Q: The target is the uncharacterized protein aq_2172 from Aquifex aeolicus: SENYVRSLEKLKEEITVRSELKGVEIQLYGEKGLEWRIQGKTLTYADNQVVINEPVIRTQDYTITSEKLYMNKKTRKGRLEGNVEIRGPNLYLRTTNAYIDLVKNISWGYNELILRKDTNVIKGRGFKIFFKPFKVQINEVESIHTTS

The starting design is a 77-residue minibinder: MMDVKFAYLVVRAVYGDKIAILEVPMDITMSEFKETLRKELERVTDSPEEQRAMGESILEAVRDVFKSFPSLSFKPE

This is the structural model for those sequences.
Amino acid sequence: SENYVRSLEKLKEEITVRSELKGVEIQLYGEKGLEWRIQGKTLTYADNQVVINEPVIRTQDYTITSEKLYMNKKTRKGRLEGNVEIRGPNLYLRTTNAYIDLVKNISWGYNELILRKDTNVIKGRGFKIFFKPFKVQINEVESIHTTS
Amino acid sequence: MMDVKFAYLVVRAVYGDKIAILEVPMDITMSEFKETLRKELERVTDSPEEQRAMGESILEAVRDVFKSFPSLSFKPE
């Protein structure tokens, strides 16, 4: 009987289980109500990490998409991976990876980017975007082209 | 506050070369989930011991999902 109980405990220790949610929308609320909506094909949860495939992250004026979002459930800080695009009024930014902090309402990155803002097309490396109030900073500007 | 909506639950359990997979909508009862689980485990292995251990591990994982996302639950009985 003791050996049987120990065998069951060993078997349970060898079992790997993964849970996945499909067709999900995550709603993040702040002091004034709904602040961010994150839609995704799938959501996988493990160790307070949320992995969302094909995320679409929305606020009133901005949409952020990528191939994956890795997000800490408690801190709401995340990493966007693969074909990252940020779209808003007269704004388009494309890069390969980015970080986001949904509590502080900021996004940033260290890689090459293309930014279209108003009539300017900027190529650079590294950026920081504030969403409330909106502000864009480019760390290293490589070129600026104006289309008027 | 984090709220999750319109979920469809997938649970995958692996032990060696044995794989159990359940894909369920959230509009079922826990009893209906457990019956689906029982059928899948019987398909995966002939061992009642393995069925019981894998089943308990899967149910624990499902409870963890609901604890992590309190807005999610199966349909009431």

Where do they meet?

A: The binder's first strand pairs with the target backbone between Thr16 and Tyr29. Its second helix lies against target Leu11, Lys12, Ile15 and Val17, and binder Phe69, in the following loop, sits among target Leu21, Leu43, Tyr45 and Val50. All structures here, and all gains, losses and ties, are computational estimates rather than measurements. Each variant is built on and compared with the reference, the best design so far.

Q: Does the binder gain or lose affinity with Glu49→Tyr?

A: It loses predicted affinity, so the start remains the reference. Glu49, on the second helix, rests against target Leu11, whereas tyrosine reaches target Tyr4 and Leu8. Elsewhere, binder Tyr15 leaves target Ile15 and binder Ser68 loses its hydrogen bond to target Tyr45. Those losses may outweigh the new packing.

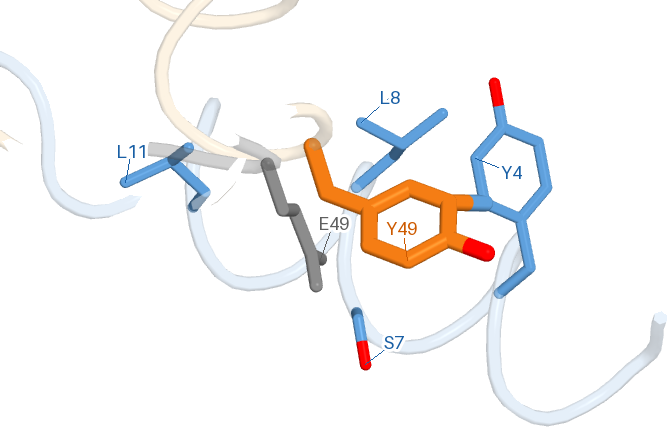
Glu49→Tyr, with the old side chain gray, the new one orange, and target Tyr4, Ser7, Leu8 and Leu11 blue. These views use one predicted model apiece and draw its polar contacts as dashes; the description keeps to bonds found in a majority of the models.

Q: Does Ala7→Lys strengthen or weaken the complex?

A: It strengthens the modelled complex greatly and becomes the reference. Alanine at this first-strand position touches target Leu21; lysine instead forms backbone hydrogen bonds with target Lys22 and Gly23. The benefit may therefore come from better strand pairing, since no salt bridge appears.

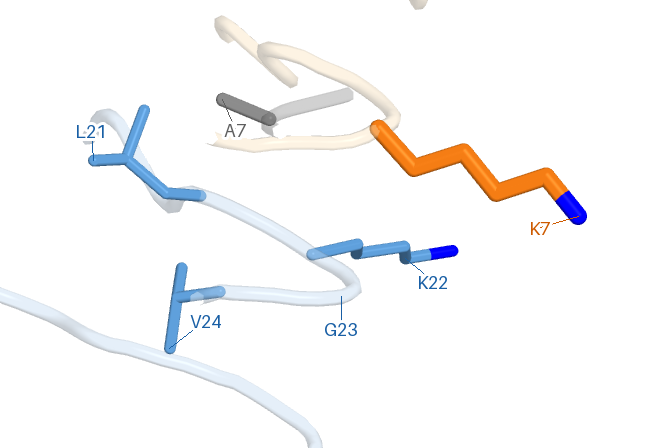
Ala7→Lys beside target Leu21, Lys22, Gly23 and Val24.

Q: Would swapping the reference for the Lys7→Tyr variant improve our hit?

A: No, it is a predicted setback, and Lys7 stays. Tyrosine keeps the backbone bonds and leans on target Gly23, but binder Leu9 loses contact with target Leu21, as does binder Phe69 with target Lys73. Backbone pairing alone evidently cannot explain the preference for lysine.

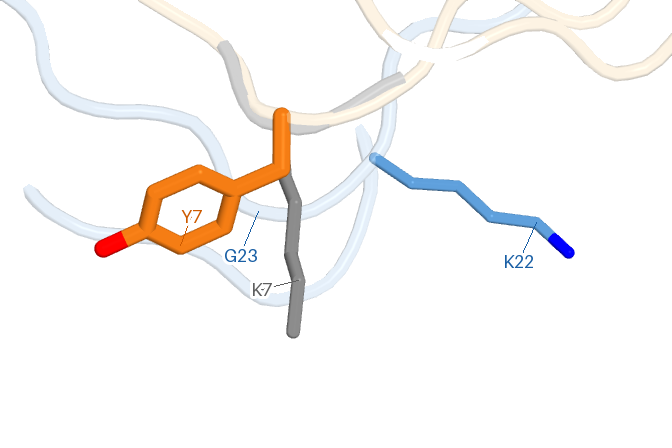
Lys7→Tyr beside target Lys22 and Gly23.

Q: Good or bad for binding: Val14→Tyr?

A: Neither, by prediction. This strand position keeps its backbone bond to target Thr16, and the ring adds packing against target Thr16 and Arg18. Losses elsewhere, including binder Phe69 against target Tyr45, may offset that. Val14 stays.

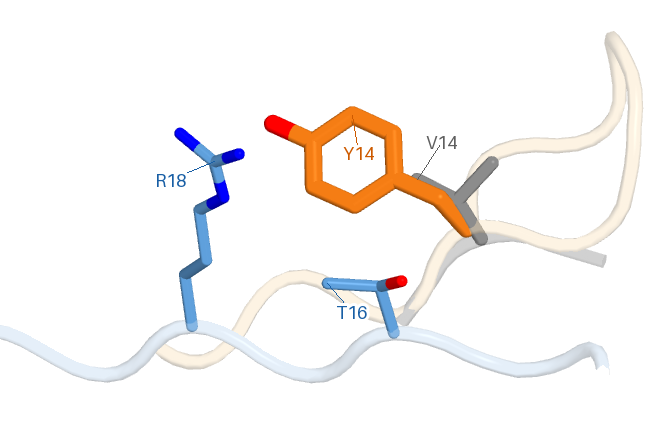
Val14→Tyr near target Thr16 and Arg18.

Q: Is the Val11→Leu + Glu49→Leu + Ser68→Gln variant a weaker or stronger partner?

A: Slightly stronger, the prediction suggests, and all three edits carry forward. Binder Leu11 settles against target Ser19, which valine only grazes. Binder Leu49 extends its contact from target Leu11 to Tyr4, Ser7 and Leu8, a largely hydrophobic helix face that plausibly suits leucine better than glutamate. Binder Gln68 keeps serine's contacts with target Tyr45 and Lys73. No single edit can take the credit.

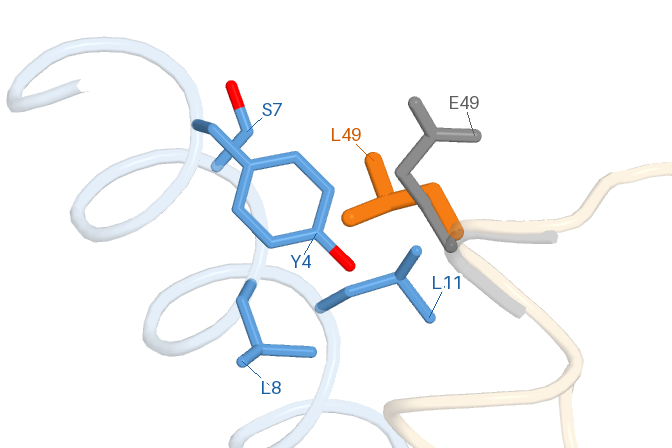
Glu49→Leu among target Tyr4, Ser7, Leu8 and Leu11.

Q: Does Phe6→Ala + Arg52→Glu lose or gain affinity?

A: It gains computed affinity and becomes the reference. On the strand, Ala6 still touches target Leu21 with much less bulk. On the helix, Glu52 keeps arginine's contact with target Leu8 and adds packing and a hydrogen bond to target Tyr4, whose hydroxyl is a natural partner for a carboxylate. Either edit, or both, could be responsible.

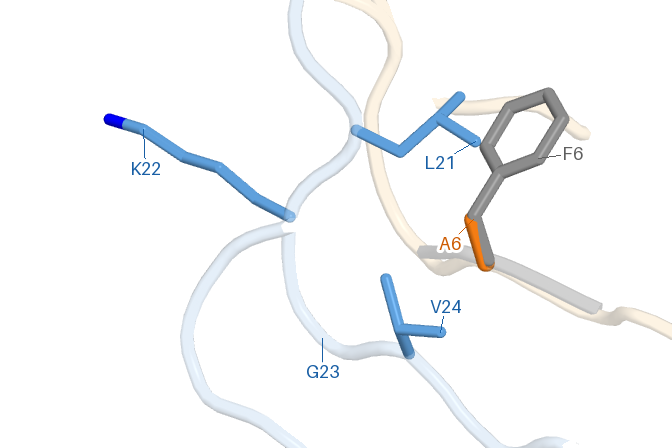
Phe6→Ala near target Leu21, Lys22, Gly23 and Val24.

Q: Does Tyr8→Glu + Leu49→Phe + Glu52→Lys strengthen or weaken the complex?

A: It does neither in the model, so the reference holds. Binder Glu8 keeps the backbone bond to target Lys22 but loses the ring's packing. Phe49 covers the same target residues as leucine, and Lys52 gives up the hydrogen bond to target Tyr4. That bond seems dispensable in this combination.

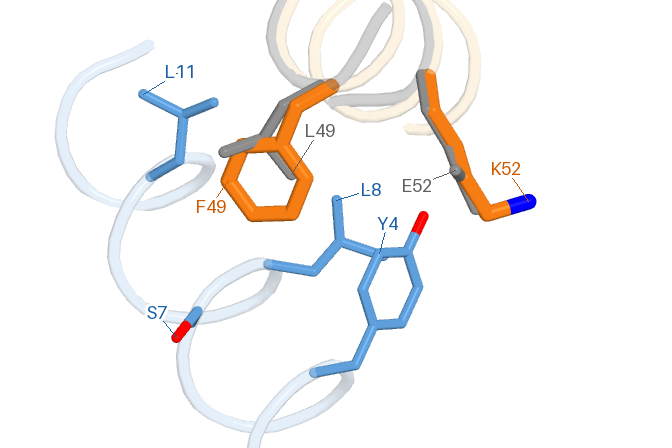
Leu49→Phe + Glu52→Lys facing target Tyr4, Ser7, Leu8 and Leu11.

Q: Would Arg12→Thr improve on the reference?

A: No, it is predicted to be a lateral change and is not kept. Both residues pair with target Arg18 through the backbone, an interaction that needs no long, charged side chain.

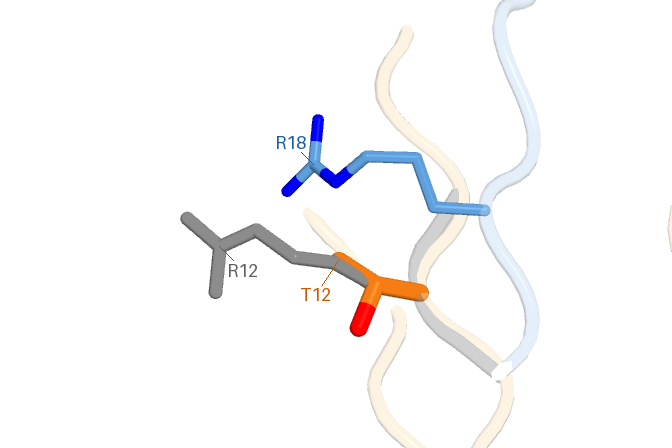
Arg12→Thr opposite target Arg18.

Q: Good or bad for binding: Val14→Asn + Met54→Phe?

A: Neither good nor bad, as computed, so both are set aside. Binder Asn14 retains the backbone bond to target Thr16, and Phe54 takes over methionine's contact with target Ile15. One hydrophobic side chain apparently stands in for another on the helix.

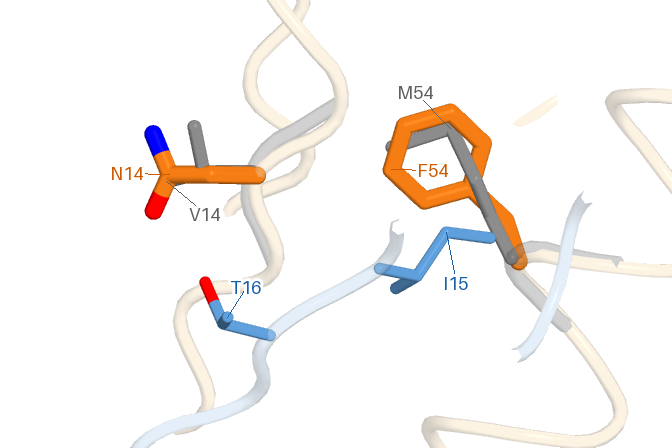
Val14→Asn + Met54→Phe beside target Ile15 and Thr16.

Q: Is Leu11→Asp + Ser57→Phe + Gln68→Arg a weaker or stronger partner?

A: Apparently neither, in the model. Binder Asp11 replaces packing on target Ser19 with a hydrogen bond. Phe57 lies against target Lys12, Ile15 and Val17, which serine scarcely reaches, and Arg68 adds a hydrogen bond to the backbone of target Asp47. Binder Asp64 loses its bond to target Tyr45. The added contacts bring no net advantage, and the reference stands.

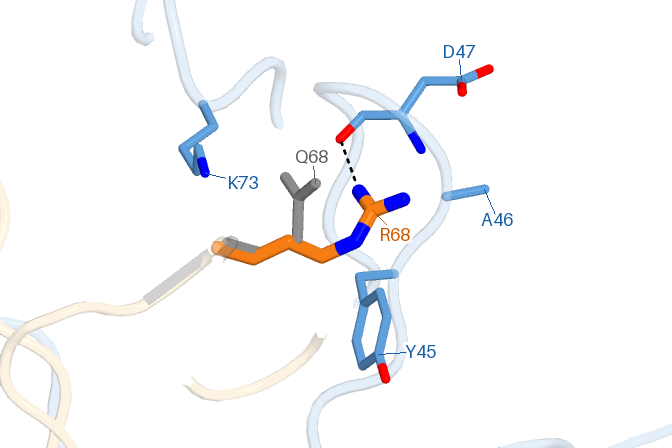
Gln68→Arg near target Tyr45, Ala46, Asp47 and Lys73.

Q: Does Glu52→Lys + Asp64→Asn + Val65→Leu lose or gain affinity?

A: Neither gain nor loss is expected, and none is kept. These helix edits remove hydrogen bonds to target Tyr4 and Tyr45, and position 65 shifts from target Tyr45 to Leu21. Binder Gln68 picks up a hydrogen bond to target Tyr45, which may compensate.

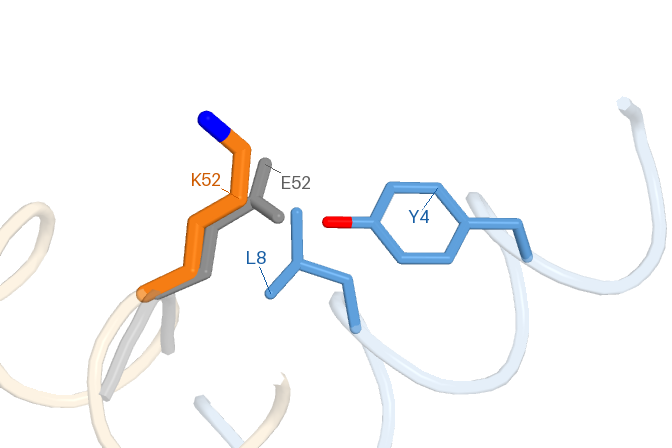
Glu52→Lys beside target Tyr4 and Leu8.

Q: Does Val4→Leu + Val14→Met + Ala53→Leu strengthen or weaken the complex?

A: Its predicted strength is about the same, leaving the reference in place. Binder Leu4 reaches target Val24 as well as Ile26, Met14 keeps the backbone bond to target Thr16, and Leu53 stays on target Leu11. However, binder Leu49 loses much of its packing, perhaps because a larger neighbour one helical turn away competes for the same surface.

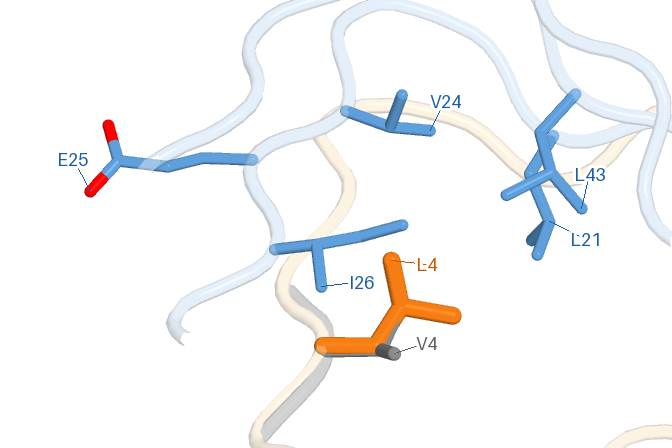
Val4→Leu among target Leu21, Val24, Glu25, Ile26 and Leu43.

Q: Would switching to Met2→Ile + Glu52→Lys improve our hit?

A: No, the prediction is a sideways move, so neither carries forward. Binder Ile2 retains methionine's hydrophobic contacts with target Ile26 and Leu28 but no longer reaches target Lys73, which binder Phe69 now touches. Lys52 leaves target Tyr4 and keeps target Leu8. The remaining nonpolar packing may be sufficient.

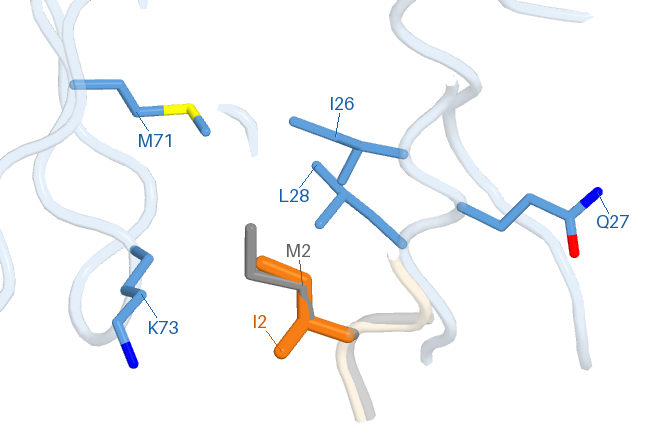
Met2→Ile near target Ile26, Gln27, Leu28, Met71 and Lys73.

Q: Good or bad for binding: Gln68→Asp?

A: Neither, according to the model, and Gln68 stays. Aspartate keeps both the packing against target Tyr45 and the bond from its own backbone to target Lys73. Its negative charge produces no salt bridge with that lysine.

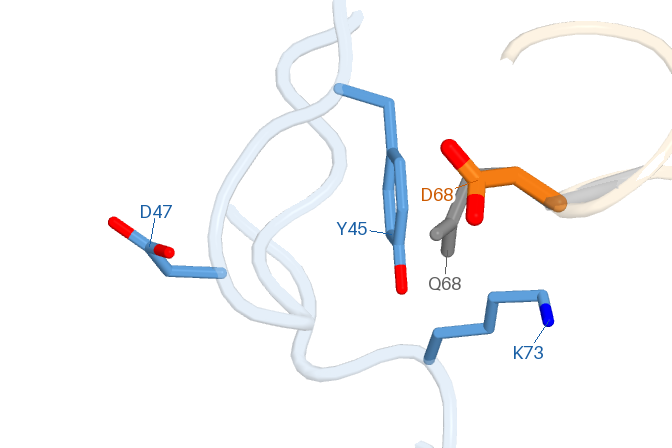
Gln68→Asp beside target Tyr45, Asp47 and Lys73.

Q: Is the Arg12→Tyr + Tyr15→Val variant a weaker or stronger partner?

A: Neither, as modelled, so the reference is unchanged. Binder Tyr12 maintains the backbone pairing with target Arg18. The smaller Val15 keeps target Ile15 but lets go of target Leu11 and Glu14. Binder Glu50 now touches target Leu11, possibly making up some of the loss.

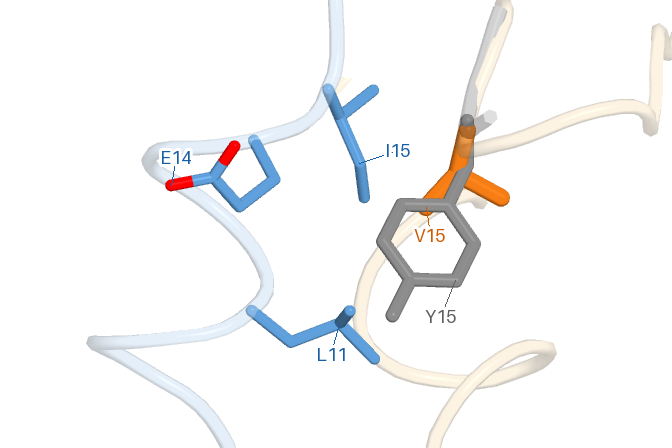
Tyr15→Val near target Leu11, Glu14 and Ile15.

Q: Does Ala53→Phe + Ser57→Ile lose or gain affinity?

A: Computed affinity stays about level, and the edits are dropped. Phe53 spreads from target Leu11 to Leu8 and Lys12, while Ile57 engages target Ile15 and Val17. In exchange, binder Leu49 leaves target Tyr4 and Ser7, and binder Glu52 loses its hydrogen bond. The extra bulk seems mainly to redistribute contact along the helix.

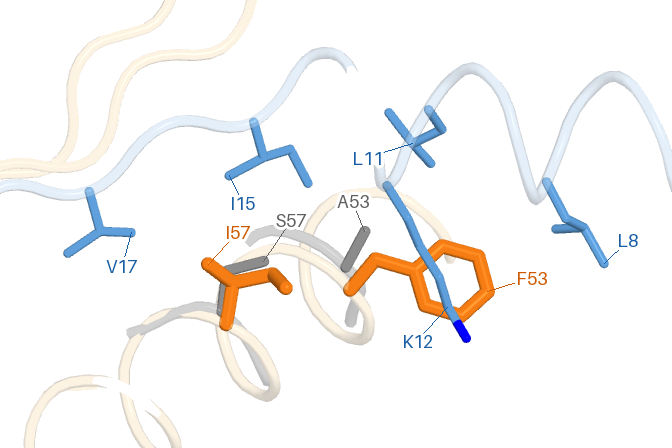
Ala53→Phe + Ser57→Ile facing target Leu8, Leu11, Lys12, Ile15 and Val17.

Q: Does Arg12→Leu + Asp64→Val strengthen or weaken the complex?

A: It is expected to do neither, and the reference remains. Binder Leu12 still pairs with the backbone of target Arg18. Valine's side chain cannot reproduce aspartate's hydrogen bond to target Tyr45, but binder Gln68 again supplies one, which may cushion the change.

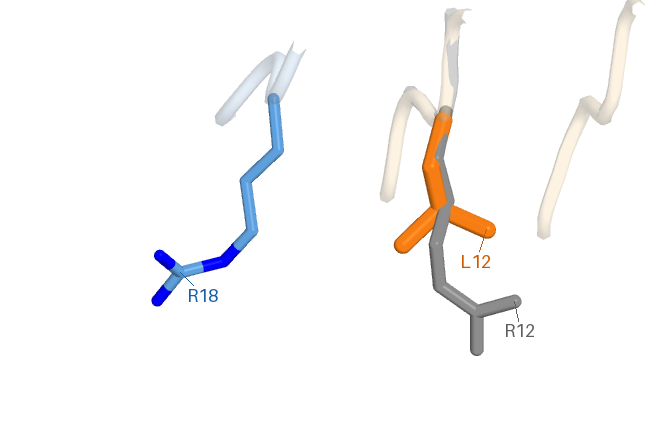
Arg12→Leu opposite target Arg18.

Q: Would adopting Tyr8→Asn + Ser57→Val + Ile58→Gln improve our hit?

A: No, it is a large predicted setback and is discarded. Binder Asn8 keeps only the backbone bond to target Lys22, Val57 touches target Ile15, and Gln58 loses isoleucine's hold on target Val17. Binder Leu9 and Leu49 also lose packing. Since other variants tolerate changes at 8 and 57, a polar residue at hydrophobic position 58 is a reasonable suspect, though no variant isolates it.

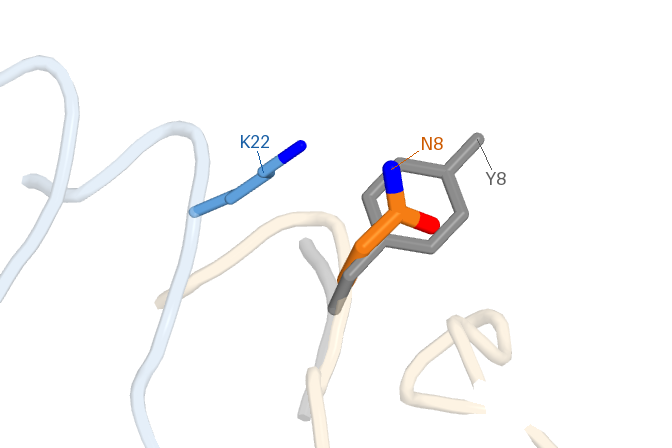
Tyr8→Asn beside target Lys22.

Q: Good or bad for binding: Val4→Asp + Val10→Tyr + Glu50→Val?

A: Bad, by prediction, so the reference holds. Binder Asp4 trades packing on target Ile26 for a salt bridge with target Lys73. Binder Tyr10 keeps valine's contacts with target Glu20 and Lys22, and binder position 50 still only brushes target Leu11. Binder Met1 loses contacts with target Tyr29 and Arg76, and Met2 with target Ile26. A charge at position 4 may unsettle this end of the strand, but the edits are not separated.

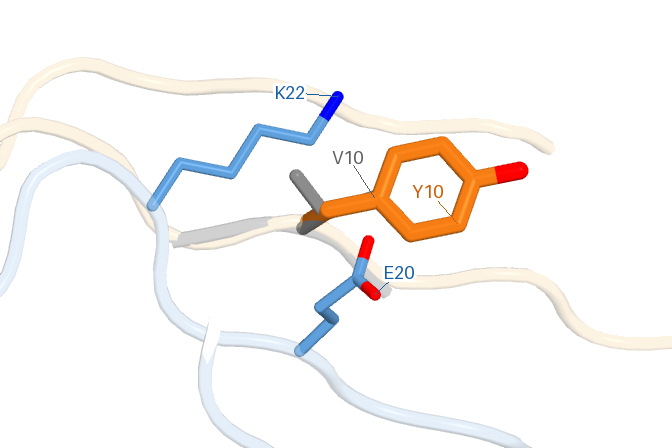
Val10→Tyr near target Glu20 and Lys22.

Q: Which design comes out best overall?

A: The one carrying Phe6→Ala + Ala7→Lys + Val11→Leu + Glu49→Leu + Arg52→Glu + Ser68→Gln. It is predicted to bind far better than the start, with a confidently modelled interface.

Its sequence is: MMDVKAKYLVLRAVYGDKIAILEVPMDITMSEFKETLRKELERVTDSPLEQEAMGESILEAVRDVFKQFPSLSFKPE

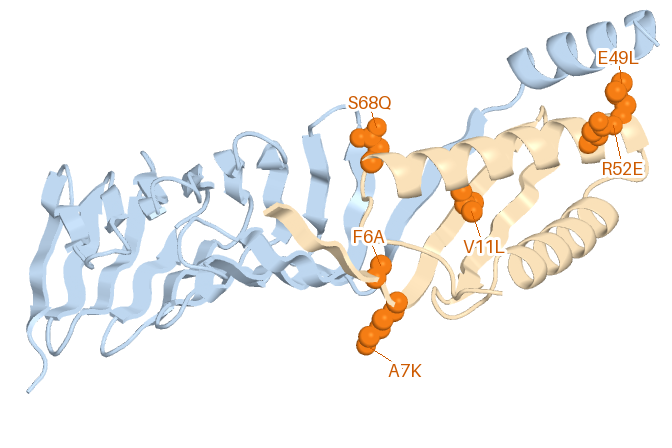
The whole final complex, with the target pale blue, the binder pale orange and side chains that differ from the start as orange spheres.

Q: What does this target want from a binder?

A: The predictions favor a long strand paired with the target backbone from Thr16 to Tyr29. Lysine at binder position 7 is the clearest preference, beating both alanine and tyrosine. Positions 12 and 14 bond through the backbone and accept varied side chains.

They also favor hydrophobic support: binder positions 2 and 4 on target Ile26, Leu49 on the target helix, 54 on target Ile15, Ile58 on target Val17, and Phe69, which is never varied, among target Leu21, Leu43, Tyr45 and Val50. A small residue at 6 and glutamate at 52 help as a pair, while leucines at 11 and 49 with glutamine at 68 help slightly as a group.

The predictions argue against tyrosine at 7 or 49 and, less certainly, against polar or charged replacements at 4 and 58. Extra bulk at 53 or 57 adds local contacts without a predicted gain in binding.